# Side-chain preferences of a minibinder against an antibiotic biosynthesis monooxygenase

The target was an antibiotic biosynthesis monooxygenase from a Hydrogenedentes bacterium, possibly one domain of the full protein: MISVIAKIPLQEGKADEFTEAFKEVAKGVATEEGNFLYSLNFSKKEPDLAVIMERYQDKEALGVHSESDHYKAFGPRIKDLVAGPPEVVIMKEIIVA

The starting design was a helical minibinder of 63 residues: MSDEELDELKRRFEEELQERADADPRLAGFALQILEIAASAEGVSPEEAFRTGFNAYEQILDA

Structure prediction before any mutation:
């Protein structure tokens, strides 16, 4: 399986708007047979740093996600909310408990 | 960055991928959106946005 961590710095006070956009893309992601996790997370220390955690069956499933209408619609919804370049880590899952 | 600058950056990205033997258009699309998100932020240069997208693509290939 493939794990993704995406850290997206947001403009101050934009977490609620980002969350609304995420709810919409997450509805579409729920229809992807190859997705096993799609969560939005914030920590108290970094309230303007959106952290998305994602799990996919394989690279084919990641390809299906990237071509989806719901994923393509997400970028435009968040473009005015972002404060800096995303930090993205993409990894092979070795062990899952 | 302007829509025209972003379109040029995406074209450069696609051209660089076409020179690679391991190019995958669907996985490239994932990296392109990361590039676009980076480019939407104030103060991110075209070069920084390009590198952000390309680093993601390389990680997909290595995973």
């Amino acid at each position: 399986m493939i794990s993704v961590i995406a850290k997206i710095p947001l403009q101050e006070g934009k977490a609620d708007e980002f969350t609304e956009a995420f709810k919409e893309v997450a509805k579409g992601v729920a229809t992807e047979e190859g997705n096993f996790l799609y969560s939005l997370n914030f920590s108290k220390k970094e309230p303007d740093l959106a952290v998305i955690m994602e799990r996919y069956q394989d690279k084919e499933a990641l390809g299906v996600h990237s071509e989806s209408d719901h994923y393509k619609a997400f970028g435009p919804r968040i473009k005015d909310l972002v404060a800096g370049p995303p930090e993205v880590v993409i990894m092979k899952e070795i062990i899952v408990a | 960055m302007s829509d025209e600058e972003l379109d040029e950056l995406k074209r450069r990205f696609e051209e660089e991928l076409q020179e690679r033997a391991d190019a995958d258009p669907r996985l490239a699309g994932f990296a392109l959106q990361i590039l676009e998100i980076a480019a939407s932020a104030e103060g991110v240069s075209p070069e920084e946005a390009f590198r952000t997208g390309f680093n993601a693509y390389e990680q997909i290939l290595d995973a």

The site comprised a helical stretch of the target from Lys59 to Lys79, a loop from Val82 to Pro86, and strands carrying Ile2, Ile8 and Val88 to Lys92. The binder faced it with its second and third helices and the loop between them. All structures were computed, and every binding outcome is a prediction drawn from a modelled interface, not a measurement.

Each trial altered the working design, the best so far, and was compared with it. Substitutions always refer to the binder, and target residues are identified as such.

## The second helix and the target's helical face

Trial 1 put leucine in place of Phe30, phenylalanine in place of Ala38 and glutamine in place of Ser40. It would seem that these left predicted affinity far lower. Phe30 had rested among the target's Leu62, His65, Ser66, Tyr71 and Ile90, Ala38 against its Pro85, and Ser40 had hydrogen-bonded to its Lys79 backbone. The variant could not be placed reliably on the target, so the cause remained open and the starting design was kept.

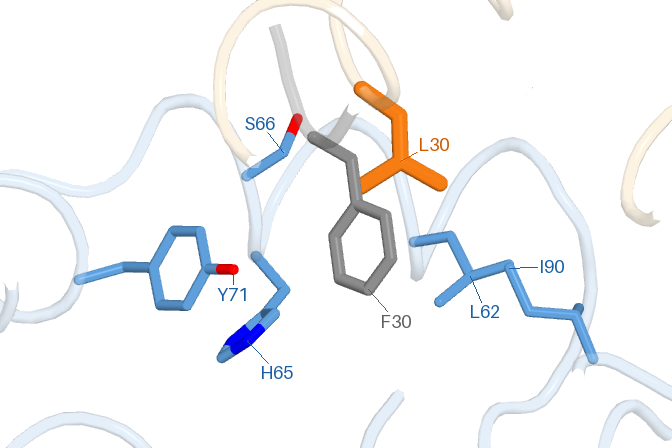
Leucine in place of binder Phe30 near target Leu62, Tyr71 and Ile90, with the old side chain gray, the new one orange and target residues blue. In every panel, a dashed line is a polar contact in that particular model; the text follows the consensus of the predictions, so the two can differ.

Trial 2 introduced phenylalanine in place of Gln33 and isoleucine in place of Thr52. Seemingly, the variant's predicted affinity was higher than that of the starting design. Gln33 had hydrogen-bonded to the target's Tyr71, whereas the ring packed against its Tyr71, Phe74 and Gly75. In the third helix, Ile52 settled on target Pro85, which threonine had only grazed. Broader nonpolar contact plausibly outweighed the lost hydrogen bonding, and the pair entered the working design.

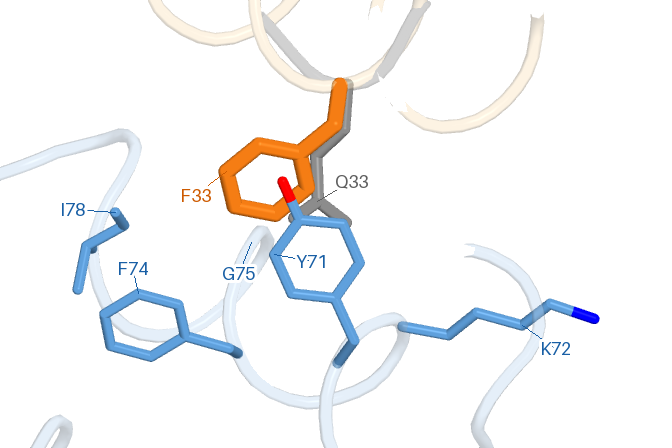
Phenylalanine in place of binder Gln33, beside target Tyr71, Phe74 and Gly75.

Trial 3 combined valine in place of Phe30, isoleucine in place of Phe33 and leucine in place of Ile34. Modelled binding afterwards was much weaker. Val30 touched only the target's Ser66 and Ile33 only its Tyr71, although Leu34 kept target Val88 and added Pro86. The short, branched side chains probably could not span the surface that the rings had covered. The variant was discarded.

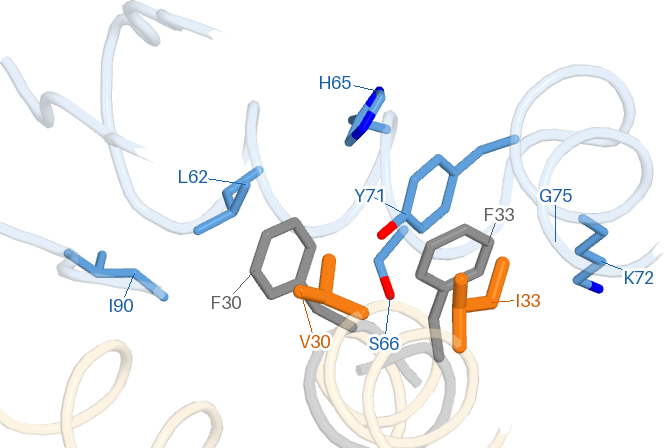
Valine in place of binder Phe30 and isoleucine in place of Phe33, near target Leu62, Ser66, Tyr71 and Ile90.

Trial 4 tested leucine in place of Phe13, alanine in place of Ser40 and isoleucine in place of Leu61. Under these substitutions, computed affinity moved upward. Position 13, in the first helix, made no lasting target contact either way, and Ile61 preserved the backbone hydrogen bond to target Lys59. Ala40 still lay against target Lys79 but lacked serine's hydrogen bond, while Phe30 shifted from target His65 and Ser66 to Val88. These contacts did not clearly explain the gain, though alanine generally suits a helix better than serine. All three were carried forward.

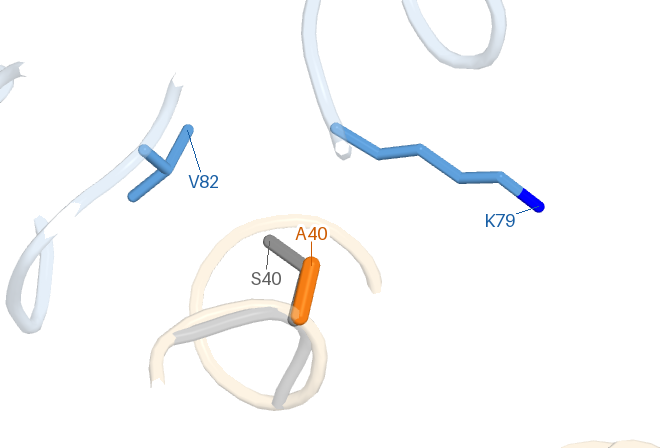
Alanine in place of binder Ser40, near target Lys79 and Val82.

Trial 5 used alanine in place of Leu27 and leucine in place of Phe33. With both applied, binding was predicted to be reduced. Ala27 no longer reached the target's Lys59 and Leu62, and Leu33 exchanged its Phe74 and Gly75 for Ser66 while retaining Tyr71. Binder Arg26 gained a salt bridge to target Glu60, but this apparently could not repay the lost nonpolar packing. Neither substitution was kept.

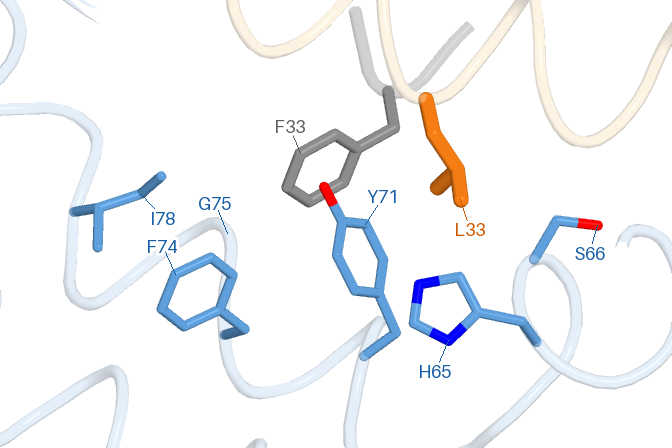
Leucine in place of binder Phe33, near target Ser66, Tyr71, Phe74 and Gly75.

## The connecting loop and its neighbours

Trial 6 brought together phenylalanine in place of both Leu32 and Ile37, glutamate in place of Ala41 and leucine in place of Ile61. In predicted binding, the variant was severely impaired. Leu32 had made no lasting target contact, but Ile37 had sat among the target's Ile78, Lys79, Val82 and Pro86, and Ala41 against its Gly84. Bulk or charge there may have been disruptive, but no dependable complex emerged to show it. The working design stood.

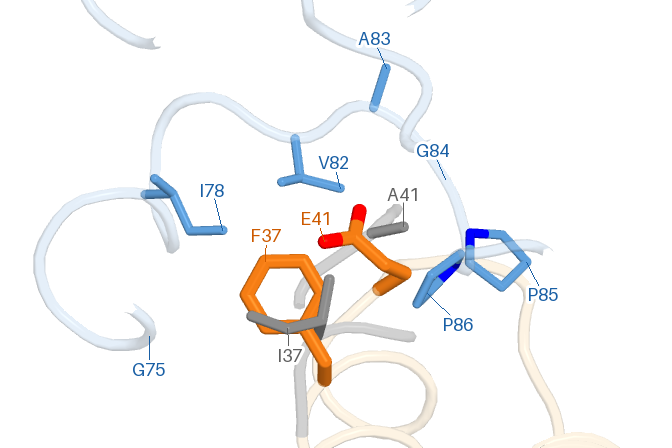
Phenylalanine in place of binder Ile37 and glutamate in place of Ala41, near target Ile78, Val82, Gly84 and Pro86.

Trial 7 placed glycine in place of Arg26, alanine in place of Gly29, leucine in place of Ile37 and proline in place of Glu42. These appeared to leave predicted affinity higher. Leu37 gave up the target's Lys79 and reached its strand residue Ile8, while keeping Ile78, Val82 and Pro86. Branching farther from the backbone may have let it enter this hydrophobic pocket more deeply. Ala29 and Pro42 made firmer contact with target Ser66 and Ala83, respectively, whereas Gly26 largely relinquished target Gly63 and Glu67. The credit could not be divided, and all four joined the working design.

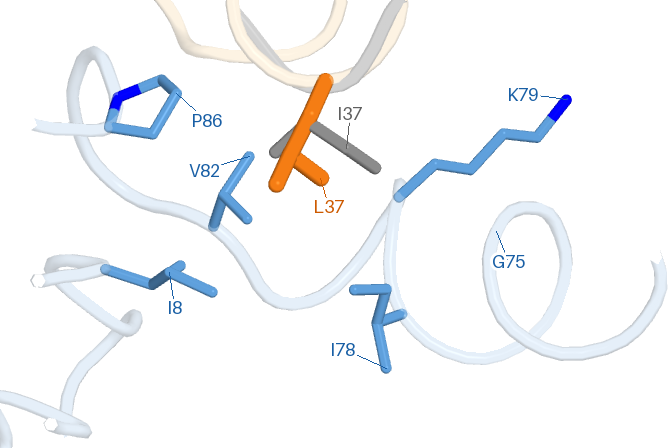
Leucine in place of binder Ile37, among target Ile8, Ile78, Val82 and Pro86.

Trial 8 tried leucine in place of Phe30, glutamate in place of Ala40, arginine in place of Ala41 and tyrosine in place of Ile61. The variant's computed affinity was far below that of the working design. It removed the ring lying on the target's Leu62, Tyr71, Val88 and Ile90, and put long, charged side chains where alanines had met its Lys79 and Gly84. With the binding geometry unresolved, no single cause could be identified, and the set was dropped.

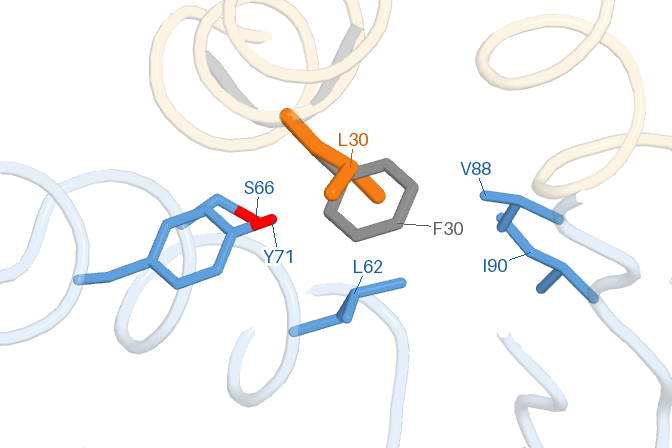
Leucine in place of binder Phe30, near target Leu62, Tyr71, Val88 and Ile90.

Trial 9 introduced methionine in place of Leu37, leucine in place of Ala40 and isoleucine in place of Ala63. Predicted binding was much weaker after these changes. Leu40 stayed on target Lys79, and the C-terminal Ile63 added target Ile2 and Lys59 to alanine's contacts with Ile90 and Met91. Met37, however, lost the target's Ile8 and Val82. Extra contact at the rim seemingly could not offset a less well filled pocket, and the variant was set aside.

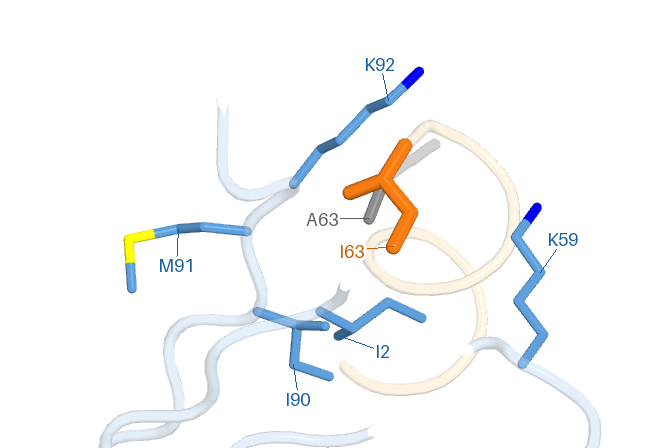
Isoleucine in place of binder Ala63, near target Ile2, Lys59, Ile90 and Met91.

## The third helix and the target's strands

Trial 10 paired leucine in place of Ala41 with isoleucine in place of Gln59. Under this pair, modelled affinity moved sharply downward. Leu41 spread from the target's Gly84 across Val82 to Pro85. Binder Gln59 had hydrogen-bonded to the backbone of target Val88 and Ile90, which an isoleucine side chain cannot do, and Phe30 also lost target Leu62 and Ile90. The amide may have been holding the binder in register along the strand. The pair was not retained.

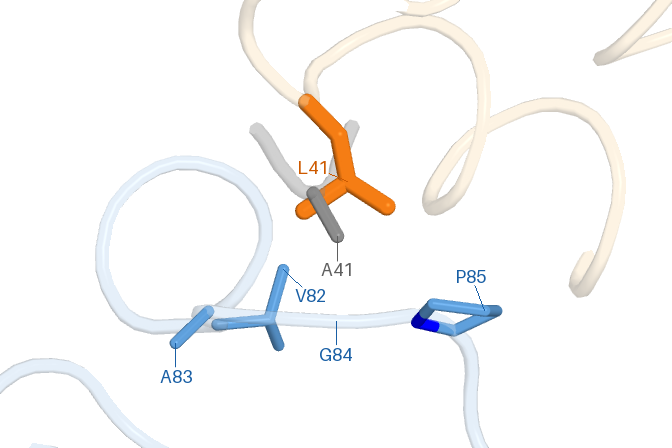
Leucine in place of binder Ala41, beside target Val82, Ala83, Gly84 and Pro85.

Trial 11 combined methionine in place of Ala29, valine in place of Ala56, serine in place of Gln59 and leucine in place of Ile60. With these applied, predicted binding was reduced. Met29 gained target Glu67, and Val56 gained target Val88. Ser59 still touched target Ile90 but seemed too short to hydrogen-bond to the strand, while Leu60 lost both its packing and its backbone hydrogen bond with target Lys59. These losses probably outweighed the additions, and the working design was unchanged.

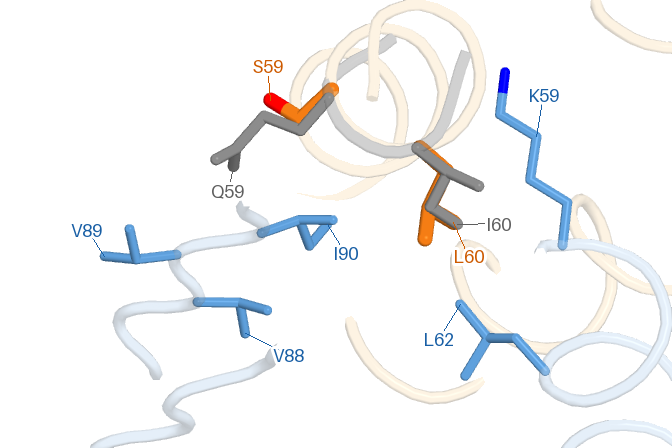
Leucine in place of binder Ile60 and serine in place of Gln59, near target Lys59, Leu62, Val88 and Ile90.

Trial 12 tested histidine in place of Gly26, leucine in place of Ile34 and aspartate in place of Ile61. As modelled, the variant's binding was impaired. His26 restored packing on the target's Gly63 and Glu67, Leu34 remained on its Val88, and Asp61 kept the backbone bond to its Lys59. Only binder Ala63's contact with target Ile90 disappeared, so the contacts offered little explanation. The substitutions were not adopted.

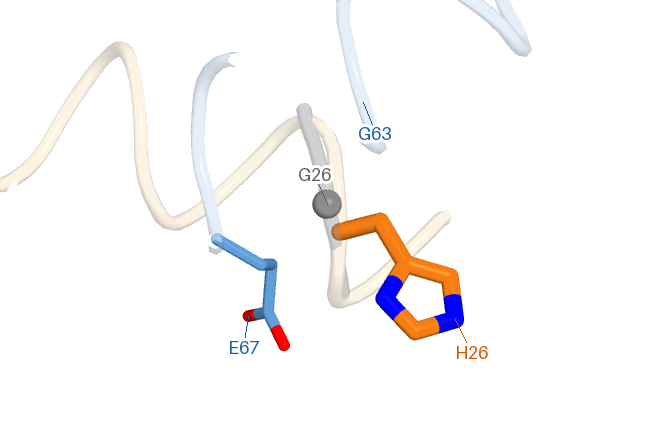
Histidine in place of binder Gly26, beside target Gly63 and Glu67.

Trial 13 put glutamate in place of Leu27, glycine in place of Ala41 and methionine in place of Ala63. It would seem that they left computed affinity far lower. Met63 reached the target's Ile2 and Lys59, but Glu27 lost its Leu62 and only brushed Lys59, forming no salt bridge. Gly41 hardly met the target loop, and binder Ile61 lost its backbone hydrogen bond. As in trial 5, position 27 appeared to need a sizeable nonpolar side chain. The variant was discarded.

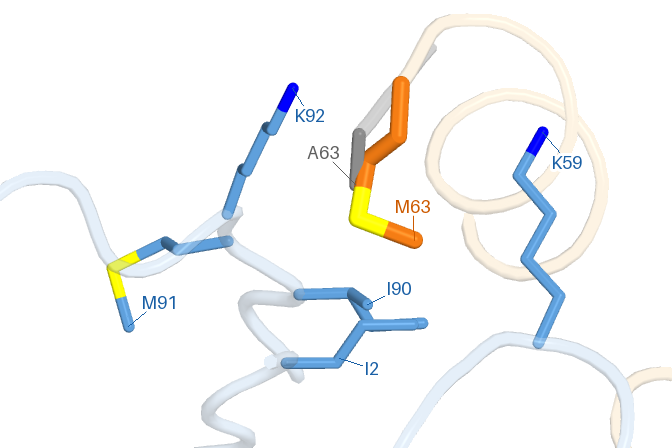
Methionine in place of binder Ala63, near target Ile2, Lys59, Ile90 and Met91.

## The surface around target Ile78 and Pro86

Trial 14 used leucine in place of Phe33, phenylalanine in place of Ala38, glutamine in place of Val44 and serine in place of Glu48. Relative to the working design, predicted affinity was much lower. Leu33 retained only target Tyr71, and Gln44 and Ser48 withdrew from target Pro85. Phe38 covered the target's Pro85 and Pro86, yet neighbouring binder Leu37 lost target Ile8, Val82 and Pro86. The added ring may have propped the helix away from the pocket. None was carried forward.

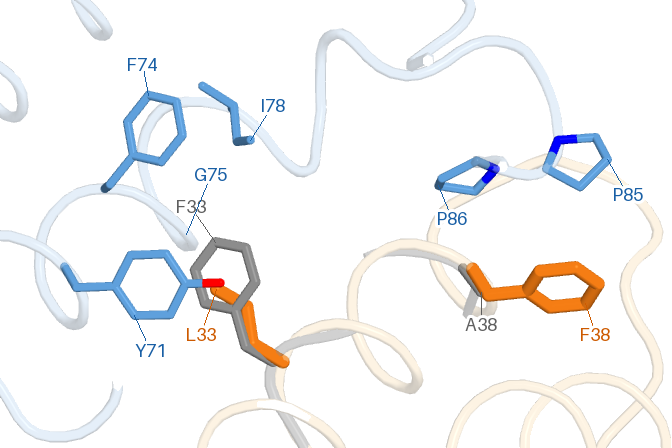
Leucine in place of binder Phe33 and phenylalanine in place of Ala38, near target Tyr71, Phe74, Pro85 and Pro86.

Trial 15 introduced glycine in place of Ala29, threonine in place of Ile34, isoleucine in place of Leu37 and valine in place of Ala56. Computed binding afterwards was far weaker. Ile37 traded the target's Ile8 and Val82 for Gly75 and Lys79, and the smaller, polar Thr34 scarcely reached its Val88. Val56 did meet that residue, and Gly29 made a backbone hydrogen bond to target Glu67, but the central hydrophobic packing had probably loosened too much. The working design was retained.

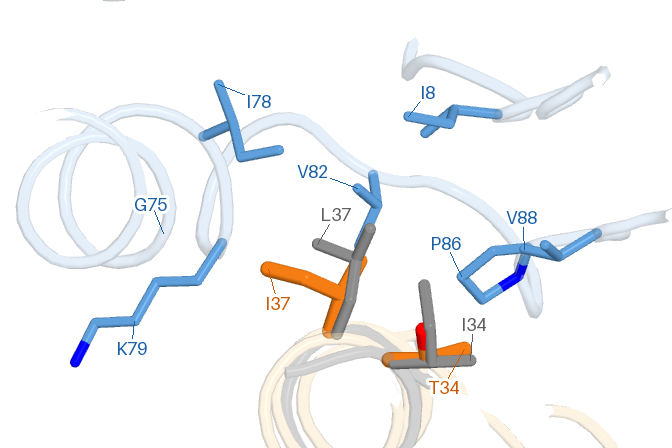
Isoleucine in place of binder Leu37 and threonine in place of Ile34, near target Ile8, Ile78, Val82 and Val88.

Trial 16 paired phenylalanine in place of Leu37 with isoleucine in place of Glu48. Under these substitutions, predicted affinity fell steeply. Phe37 touched the same target residues as leucine, and position 48 lost only a glancing contact with target Pro85. The contacts did not account for so large a fall, although the ring may have crowded the pocket, or the third helix may have suffered from losing a charged residue. Both were dropped.

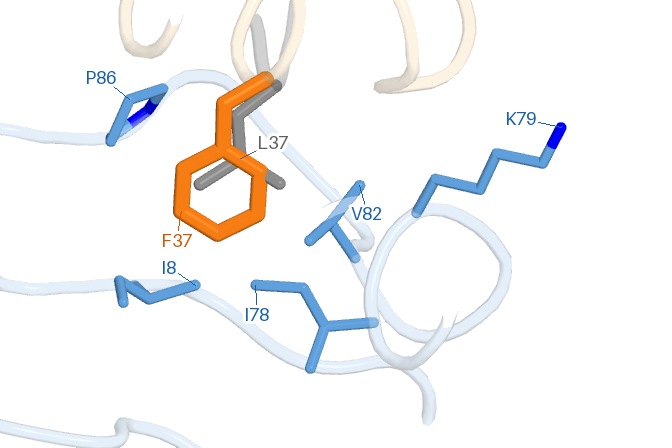
Phenylalanine in place of binder Leu37, among target Ile8, Ile78, Val82 and Pro86.

Trial 17 tested tyrosine in place of both Phe33 and Leu37, with aspartate in place of Gln59. With these applied, modelled binding was greatly reduced. Tyr33 moved from the target's Phe74 and Gly75 to Lys72. Tyr37 hydrogen-bonded to target Tyr71 but left Ile8 and Val82, and Asp59 lost the bonds to the target strand. The hydroxyls may have steered the rings away from nonpolar surfaces, and a carboxylate cannot donate hydrogen bonds as an amide does. The variant was set aside.

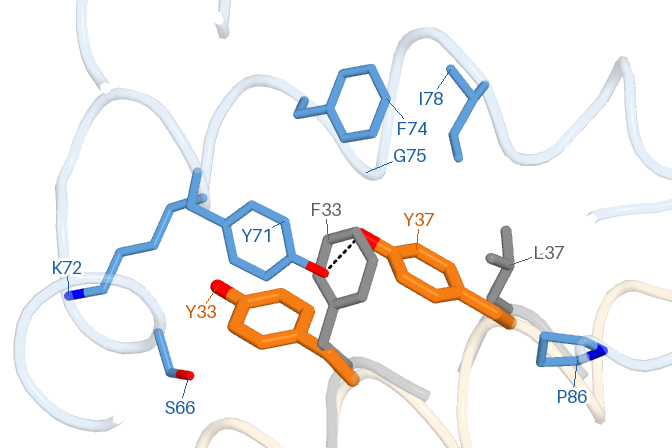
Tyrosine in place of binder Leu37 and Phe33, near target Tyr71, Lys72, Ile78 and Pro86.

Trial 18 combined phenylalanine in place of both Leu37 and Gln59, glutamate in place of Ala40 and alanine in place of Ile52. Predicted binding was heavily impaired. The substitutions enlarged the pocket residue, removed the strand-binding amide, put a charge beside target Lys79 and shortened a side chain near target Pro85. No trustworthy complex was obtained to separate these effects, and the set was not kept.

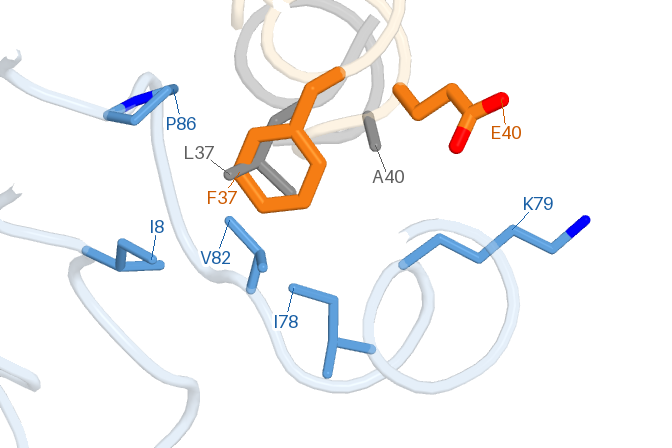
Phenylalanine in place of binder Leu37 and glutamate in place of Ala40, near target Ile8, Ile78, Lys79 and Val82.

## The interface as a whole

The best design was that of trial 7, which also carried the substitutions of trials 2 and 4. Its interface was modelled with confidence, and it was predicted to bind far better than the starting design.

Its sequence was: MSDEELDELKRRLEEELQERADADPGLAAFALFILELAAAAPGVSPEEAFRIGFNAYEQIIDA

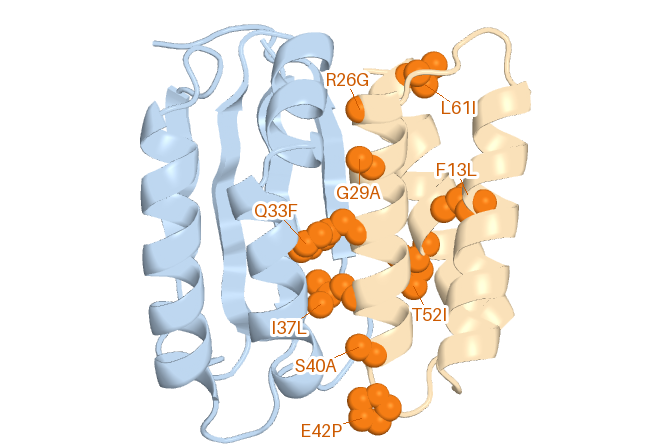
The whole final complex, with the target pale blue, the binder pale orange and side chains that differ from the start shown as orange spheres.

Because substitutions were always made in groups, the preferences at individual positions remain inferences. The predictions favored a hydrophobic face on the binder's second helix. Phe30 covered the target's Leu62, Tyr71, Val88 and Ile90, Phe33 covered its Tyr71, Phe74 and Gly75, and Leu37 occupied the pocket formed by its Ile8, Ile78, Val82 and Pro86. Binder Leu27 and Ile34 extended this face over target Leu62 and Val88.

Toward the target's Lys79 and adjoining loop, the models favored alanine at binder positions 38, 40 and 41, followed by the compact, nonpolar Pro42 and Val44. At the other end, they favored binder Gln59 for hydrogen bonding to the target's strand backbone, with the main chain of binder Ile60 and Ile61 engaging target Lys59.

The predictions argued against replacing the rings at binder positions 30 and 33 with aliphatic side chains, placing an aromatic residue at 37, shrinking or charging 27, enlarging the alanines at 38, 40 and 41, or giving up the amide at 59. Added contacts at the rim, as at binder position 63, did not appear to compensate for disturbing these features.